Researcher: The target is a stage 0 sporulation protein A homolog from Eubacteriales. The site mixes a strand's polar backbone with greasy and charged side chains, so a binder must cover nonpolar surface while replacing the hydrogen bonds that water supplies.

The target sequence is: MYGLRILLADPDPHSRKNLKGILGRAGHQVFAEAGDGRIAAQLAFNRQPDMVILDVNLPVRDGLEVARVLEEHRVAPVLLLIGGDYWEVLERAKEAGVYGCLVKPVSEATIIPEVEIAWTNFQRIRRLEEENRELRETLETRKLVEKAKGILMEKRGITEGEAYQFMRKLSMDRCTSLGRIAKAVLRGEVM

The starting 65-residue minibinder is: DALRELLKSYNVDEEDIKEIIAAYNEDPDNSVAIVQDDDGKTATVYIVDPSGSYIEFKAKLKKKQ

Folding the sequences together gives this model.
């Protein structure tokens, strides 16, 4: 499962009641509701919903601006609710990075697949970003160790193997990573 | 009345509903937000005025029979 915790921001109480019914029947929970964009954004940051569903025409703060801010900070996937003139909004929605758009009135047949796809795509992107971060850290550590070995070879007149063993011994003696030892060498703290 | 239905849908206690509605009605341009708290015993309700300032209520939920 299954049940997503959804923040719903729509100024129309009838629309909110209808959407809550649809989402609840699908096993999702609308645990938070807001009638304007400013408080909607604040709740998204503070209560960490699994998904945010926003009407594009929110008072106080434009739904597209809220969507842009939430996407910039990777808070949660956003689905936009759009009125009849959706063609005018669609390009701005793409630029805001929303995970889907739904034209009102919304049916179960349209919103539930969008919720599922948006959640899956958001999770995939988060996974890829974490993997990328881990790979970048691994490469940076490798580069730091190579630079540190070079410094030790030059300043101590030792071989590359000896420099590596020196750093490895320090890493073990200090119970810390080779990356941290390399950084210390680069900062002149080991010499 | 839309506010009353919203608060009832979150199972907010009747006495808190009265207090929240009174605060909401102080300005016809107020807006409301509600979130079910993690404790399962309260909901947090925000009454937001046109300037963007808000009052926060920690409302009790009715006990399930």
């Amino acid at each position: 499962m299954y049940g997503l915790r959804i923040l719903l921001a729509d100024p129309d109480p009838h629309s909110r009641k209808n959407l809550k019914g649809i989402l609840g029947r699908a096993g999702h929970q609308v645990f938070a509701e807001a009638g304007d964009g400013r408080i909607a954004a604040q709740l998204a940051f503070n209560r960490q919903p699994d998904m945010v569903i926003l009407d594009v025409n929110l008072p106080v703060r434009d739904g597209l601006e809220v969507a842009r801010v939430l996407e910039e900070h990777r808070v949660a996937p956003v689905l936009l609710l759009i009125g009849g003139d959706y063609w005018e909004v669609l390009e701005r929605a793409k630029e805001a990075g929303v995970y889907g758009c739904l034209v009102k009135p919304v049916s179960e047949a349209t919103i539930i697949p969008e919720v599922e796809i948006a959640w899956t795509n958001f999770q995939r992107i988060r996974r890829l970003e974490e993997e990328n971060r881990e790979l970048r850290e691994t490469l940076e550590t490798r580069k730091l160790v190579e630079k540190a070995k070079g410094i030790l070879m030059e300043k101590r007149g030792i071989t590359e193997g000896e420099a590596y063993q020196f750093m490895r011994k320090l890493s073990m003696d200090r119970c810390t990573s080779l990356g941290r030892i390399a950084k210390a060498v680069l900062r002149g703290e080991v010499m | 009345d839309a506010l009353r239905e919203l608060l009832k849908s979150y199972n907010v206690d009747e006495e808190d509903i009265k207090e929240i509605i009174a605060a909401y009605n102080e300005d016809p341009d107020n807006s409301v937000a509600i979130v079910q708290d993690d404790d399962g015993k309260t909901a947090t309700v925000y009454i937001v005025d046109p300037s963007g300032s808000y009052i926060e209520f920690k409302a009790k939920l009715k006990k399930k029979q």

Modeller: All the structures and binding outcomes here are computed predictions, not assay measurements. Each design makes substitutions in the incumbent, the best binder so far.

Researcher: Take E5->A with Q36->P. In the binder's first helix, E5 grazes target K17; in its first strand, Q36 hydrogen-bonds to target Q29 and pairs backbones with target F31. Does the predicted hold change?

Modeller: Yes, it weakens greatly, and no reliable pose emerges. Proline lacks the amide hydrogen used in strand pairing, a plausible cause, though the substitutions are not tested separately.

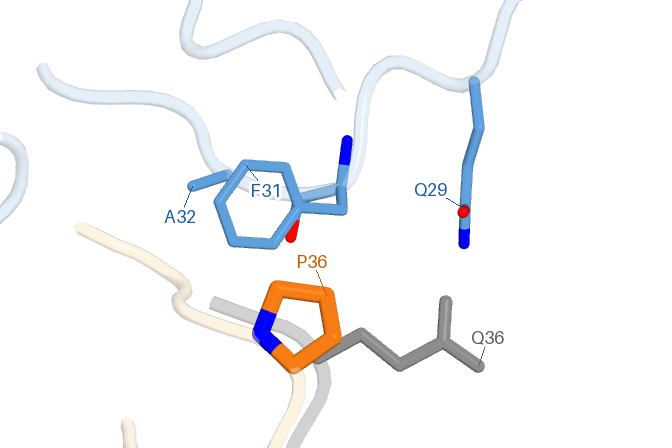
Q36->P overlaid on the incumbent near target Q29, F31 and A32, with the old side chain gray, the new orange and target residues blue. Here and below, any dashes link polar atoms that lie close in one sampled model; a bond that most other predictions lack is treated as absent in the text.

Researcher: Compare V32->I plus G52->L with the incumbent. First-strand V32 pairs backbones with target G35, and third-strand G52 brushes target R38. Which is modelled as tighter?

Modeller: The incumbent, by far. Both contacts persist, while binder Y10 loses its hydrogen bond to target A32's backbone. That hardly explains so large a drop.

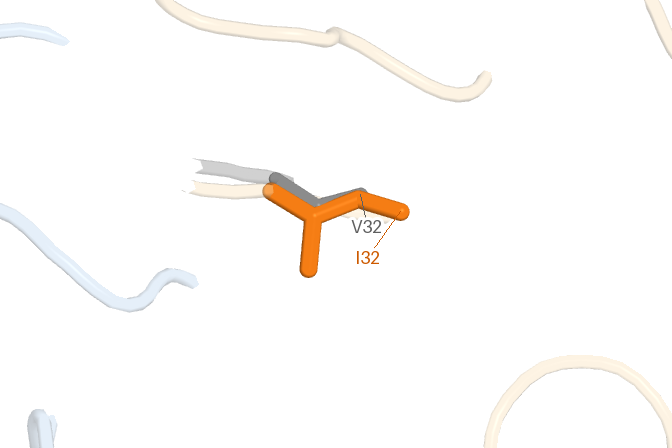
V32->I, with no target residue close enough to draw.

Researcher: Next are A2->N and Y10->W, in the first helix. A2 rests on target P13. Y10 lies against target F31 and E33, hydrogen-bonding to E33 and the backbone of target V30 and A32. Does predicted binding improve or worsen?

Modeller: It worsens. N2 only skims target P13 and R16. W10 covers target F31, A32 and E33, keeping the E33 bond but not the backbone bonds. Binder Y46 gains a hydrogen bond to target R47, but binder D37 and Y54 lose their polar links to target R47 and Q42. The losses may outweigh the gain.

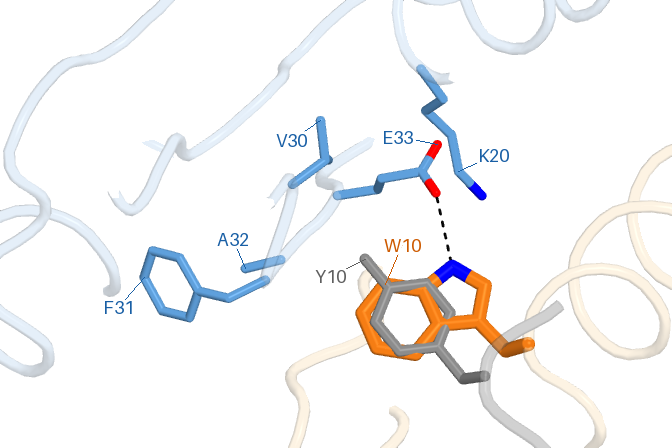
Y10->W beside target K20, V30, F31, A32 and E33.

Researcher: Consider I34->A with V35->R, in the first strand. I34 pairs backbones with target E33, and V35 nestles against target F31, A32, L43 and R47. Is expected affinity gained or lost?

Modeller: Much is lost, leaving no trustworthy placement. Arginine probably suits this spot poorly, bringing positive charge beside nonpolar groups and target R47.

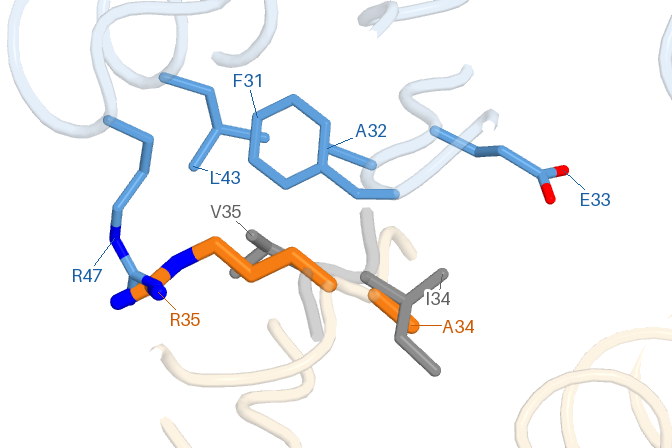
V35->R and I34->A overlaid on the incumbent near target F31, A32, E33, L43 and R47.

Researcher: Y10->F removes the binder's hydrogen-bonding hydroxyl, and D37->E lengthens a loop residue salt-bridged to target R47. Is the modelled hold any different?

Modeller: Not really, so the incumbent stays. F10 contacts target F31, A32 and E33, and E37 keeps the bridge, with mixed gains and losses elsewhere. The hydroxyl seems dispensable here.

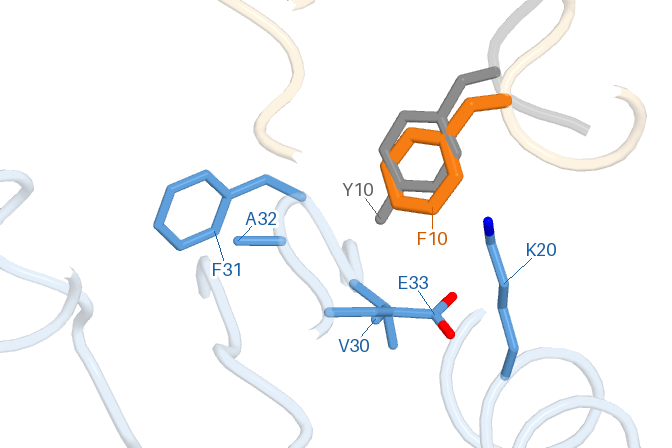
Y10->F beside target K20, V30, F31, A32 and E33.

Researcher: Now combine Y10->W and V35->W, replacing the tyrosine on the target's strand and the valine by target L43. Is this design or the incumbent predicted to bind more tightly?

Modeller: This design, which becomes the incumbent. W10 spreads over target K20 and V30 through E33, hydrogen-bonding to E33, while W35 meets target A32, L43 and R47. The binder's helix gains packing against target P13, H14 and K17, though the salt bridge and some packing on target I39 go. Broader coverage may explain it, but W10 also appears in a losing design, so context seems to matter.

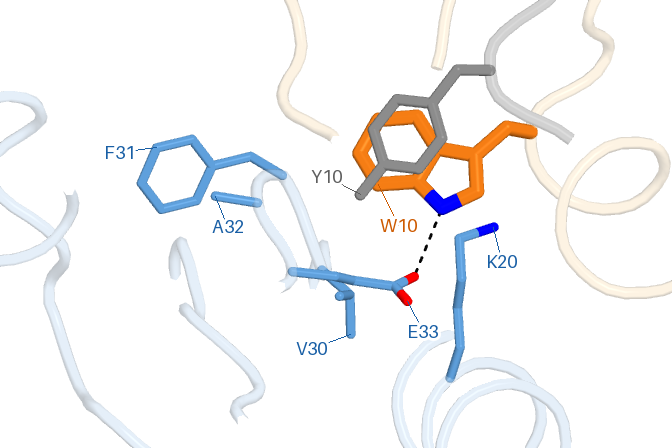
Y10->W among target K20, V30, F31, A32 and E33.

Researcher: What about E5->V with V32->M? E5 now leans on target K17, and V32's backbone bonds to target R16 and G35. Is computed binding better or worse?

Modeller: Far worse, with no dependable pose. Methionine may crowd the paired strands, or valine may destabilize the helix.

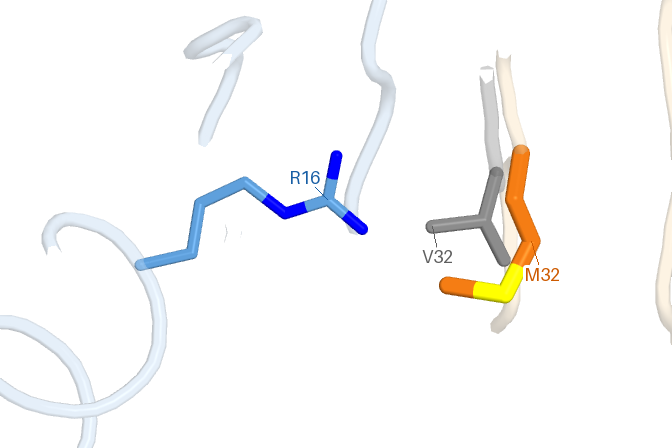
V32->M overlaid on the incumbent near target R16.

Researcher: Take L6->I and S31->L. Helical L6 sits among target P13, R16, K17 and E33, and first-strand S31 touches target G35. Does predicted affinity rise or fall?

Modeller: It falls steeply, and the binder's position becomes uncertain. Isoleucine branches near the backbone and may fit this helix less well than leucine.

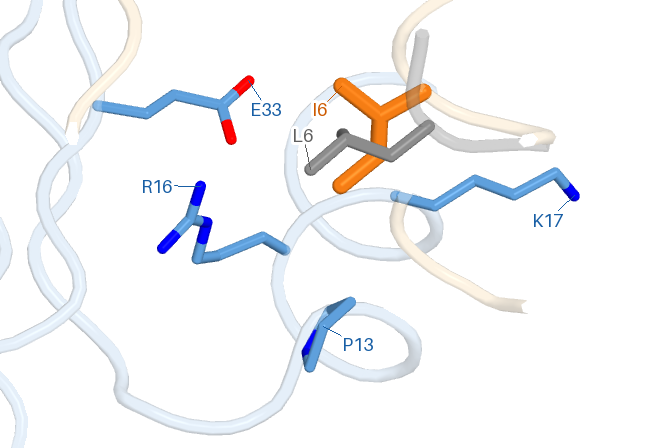
L6->I overlaid on the incumbent near target P13, R16, K17 and E33.

Researcher: W10->M and W35->F shrink the side chains covering the target's strand and its L43. Does the expected hold change?

Modeller: Yes, it loosens drastically, with no credible complex. Losing the ring at binder position 10 may matter, but either substitution could be responsible.

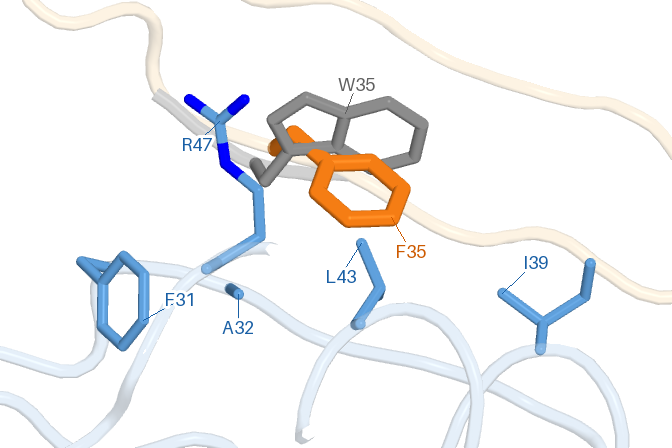
W35->F overlaid on the incumbent near target F31, A32, I39, L43 and R47.

Researcher: Compare E5->K plus Q36->M with the incumbent, where E5 touches target K17 and Q36 bonds to target Q29, F31 and R47. Which is modelled as tighter?

Modeller: The incumbent, by a wide margin; the variant has no settled pose. Lysine may repel target K17, and methionine cannot reproduce glutamine's side-chain hydrogen bond.

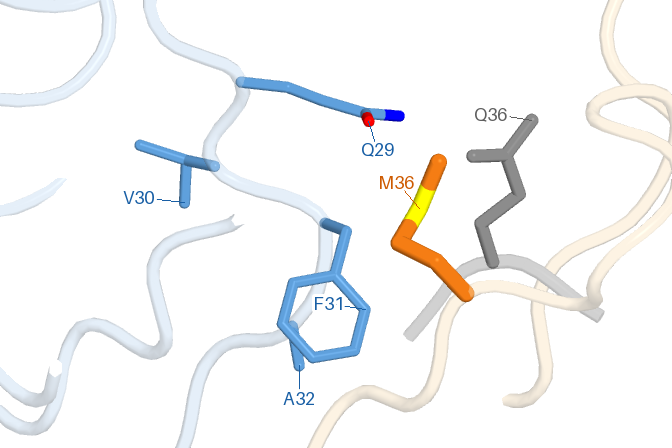
Q36->M overlaid on the incumbent near target Q29, V30, F31 and A32.

Researcher: Next, L3->Y and A33->M. Helical L3 grazes target P13, and first-strand A33 lies against target A34. Do they improve or worsen predicted binding?

Modeller: They worsen it severely, leaving the contacts unresolved. There may be too little room for methionine where the strands meet.

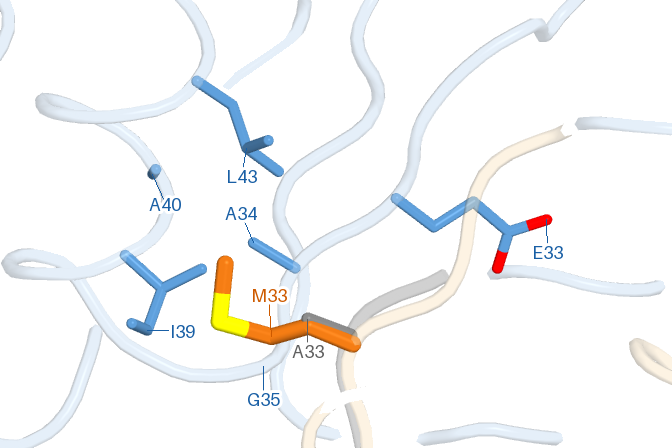
A33->M overlaid on the incumbent near target E33, A34, G35, I39, A40 and L43.

Researcher: W10->Y restores tyrosine over the target's strand, and V32->A trims the residue paired with target G35. Is computed affinity gained or lost?

Modeller: Lost, heavily, with no reliable arrangement. Tyrosine is tolerated in the starting design, which casts suspicion on alanine, a poorer strand former, although binder position 35 now differs too.

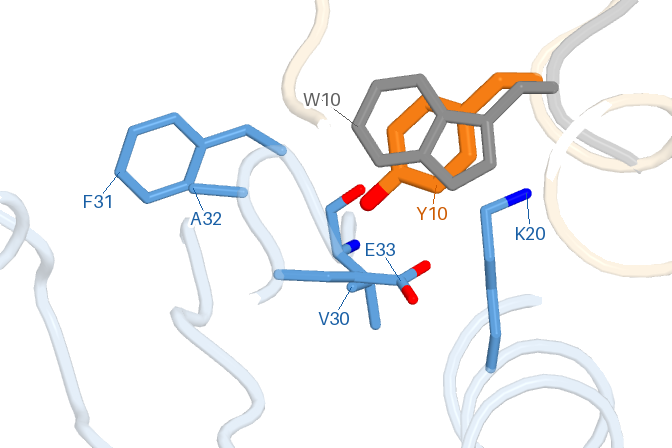
W10->Y overlaid on the incumbent near target K20, V30, F31, A32 and E33.

Researcher: Consider S9->T with Q65->L. Helical S9 hydrogen-bonds to target K20, while terminal Q65 has no lasting target contact. Is the modelled hold different?

Modeller: Yes, far weaker, and the binder cannot be placed with confidence. Threonine's branching may disturb the helix beside target K20.

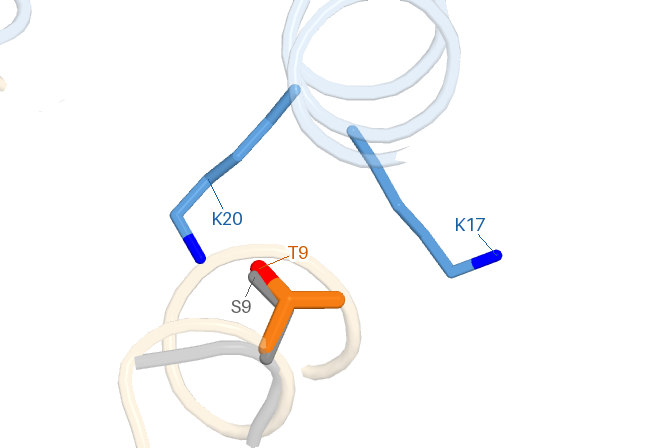
S9->T overlaid on the incumbent near target K17 and K20.

Researcher: L6->F and I34->V alter the leucine among target P13, R16, K17 and E33, and the isoleucine paired with and resting on E33. Which is expected to bind more tightly, variant or incumbent?

Modeller: The incumbent, by a long way. No convincing pose forms; perhaps phenylalanine is too bulky, or valine gives up useful packing.

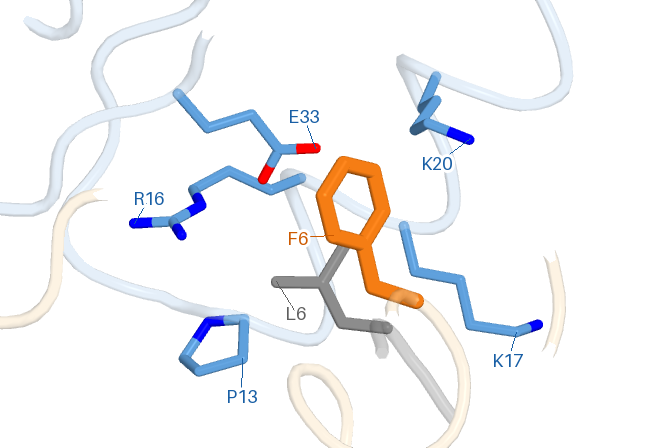
L6->F overlaid on the incumbent near target P13, R16, K17, K20 and E33.

Researcher: Take S31->Y with W35->A. S31 touches target G35, and W35 covers target A32, L43 and R47. Does predicted binding improve or worsen?

Modeller: It improves, and both substitutions are kept. Y31 reaches target D36, P59 and V60, while A35 still touches target A32 and L43. The salt bridge and packing on target I39 return, as the helix's added contacts go. Tyrosine plausibly gains a grip on nonpolar loop surface while alanine lets the sheet settle, but neither is isolated.

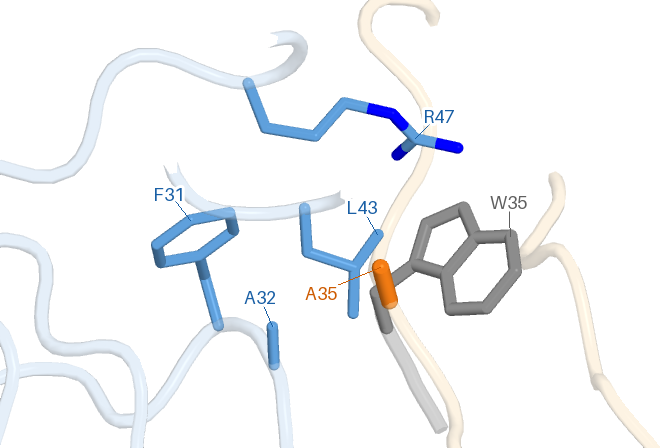
W35->A beside target F31, A32, L43 and R47.

Researcher: Which design is best overall?

Modeller: That one, predicted to bind far better than the start. It carries Y10->W, S31->Y and V35->A: DALRELLKSWNVDEEDIKEIIAAYNEDPDNYVAIAQDDDGKTATVYIVDPSGSYIEFKAKLKKKQ

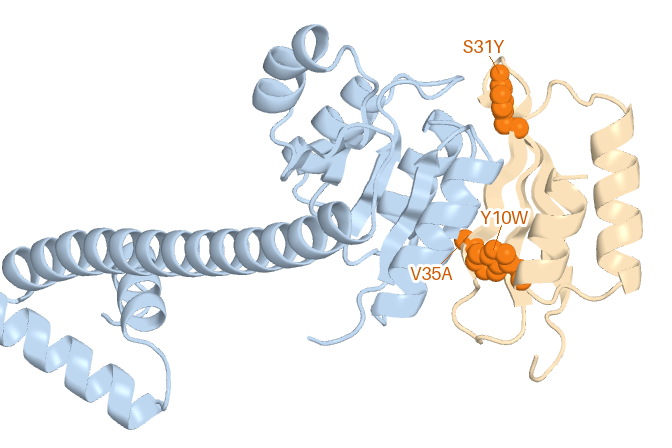
The final complex, target pale blue and binder pale orange, with side chains that differ from the start as orange spheres.

Researcher: What does this target want from a binder?

Modeller: The predictions favor a strand whose V32, I34 and Q36 pair backbones with target G35, E33 and F31. They favor aromatics on either side: binder W10 over target F31 and A32, and binder Y31 against target P59 and V60. The binder's small A33 and A35, with Y46, V48 and Y54, cover the patch around target I39 and L43, although position 35 also accommodates tryptophan. Binder Q36 offers an amide to target Q29, and binder D37 an acid to target R47.

Since the substitutions come in pairs, the cautions are tentative. In the binder, the predictions disfavor proline in the pairing strand, arginine at 35, bulk at 33, replacing V32, and disturbing helix residues E5, L6 and S9.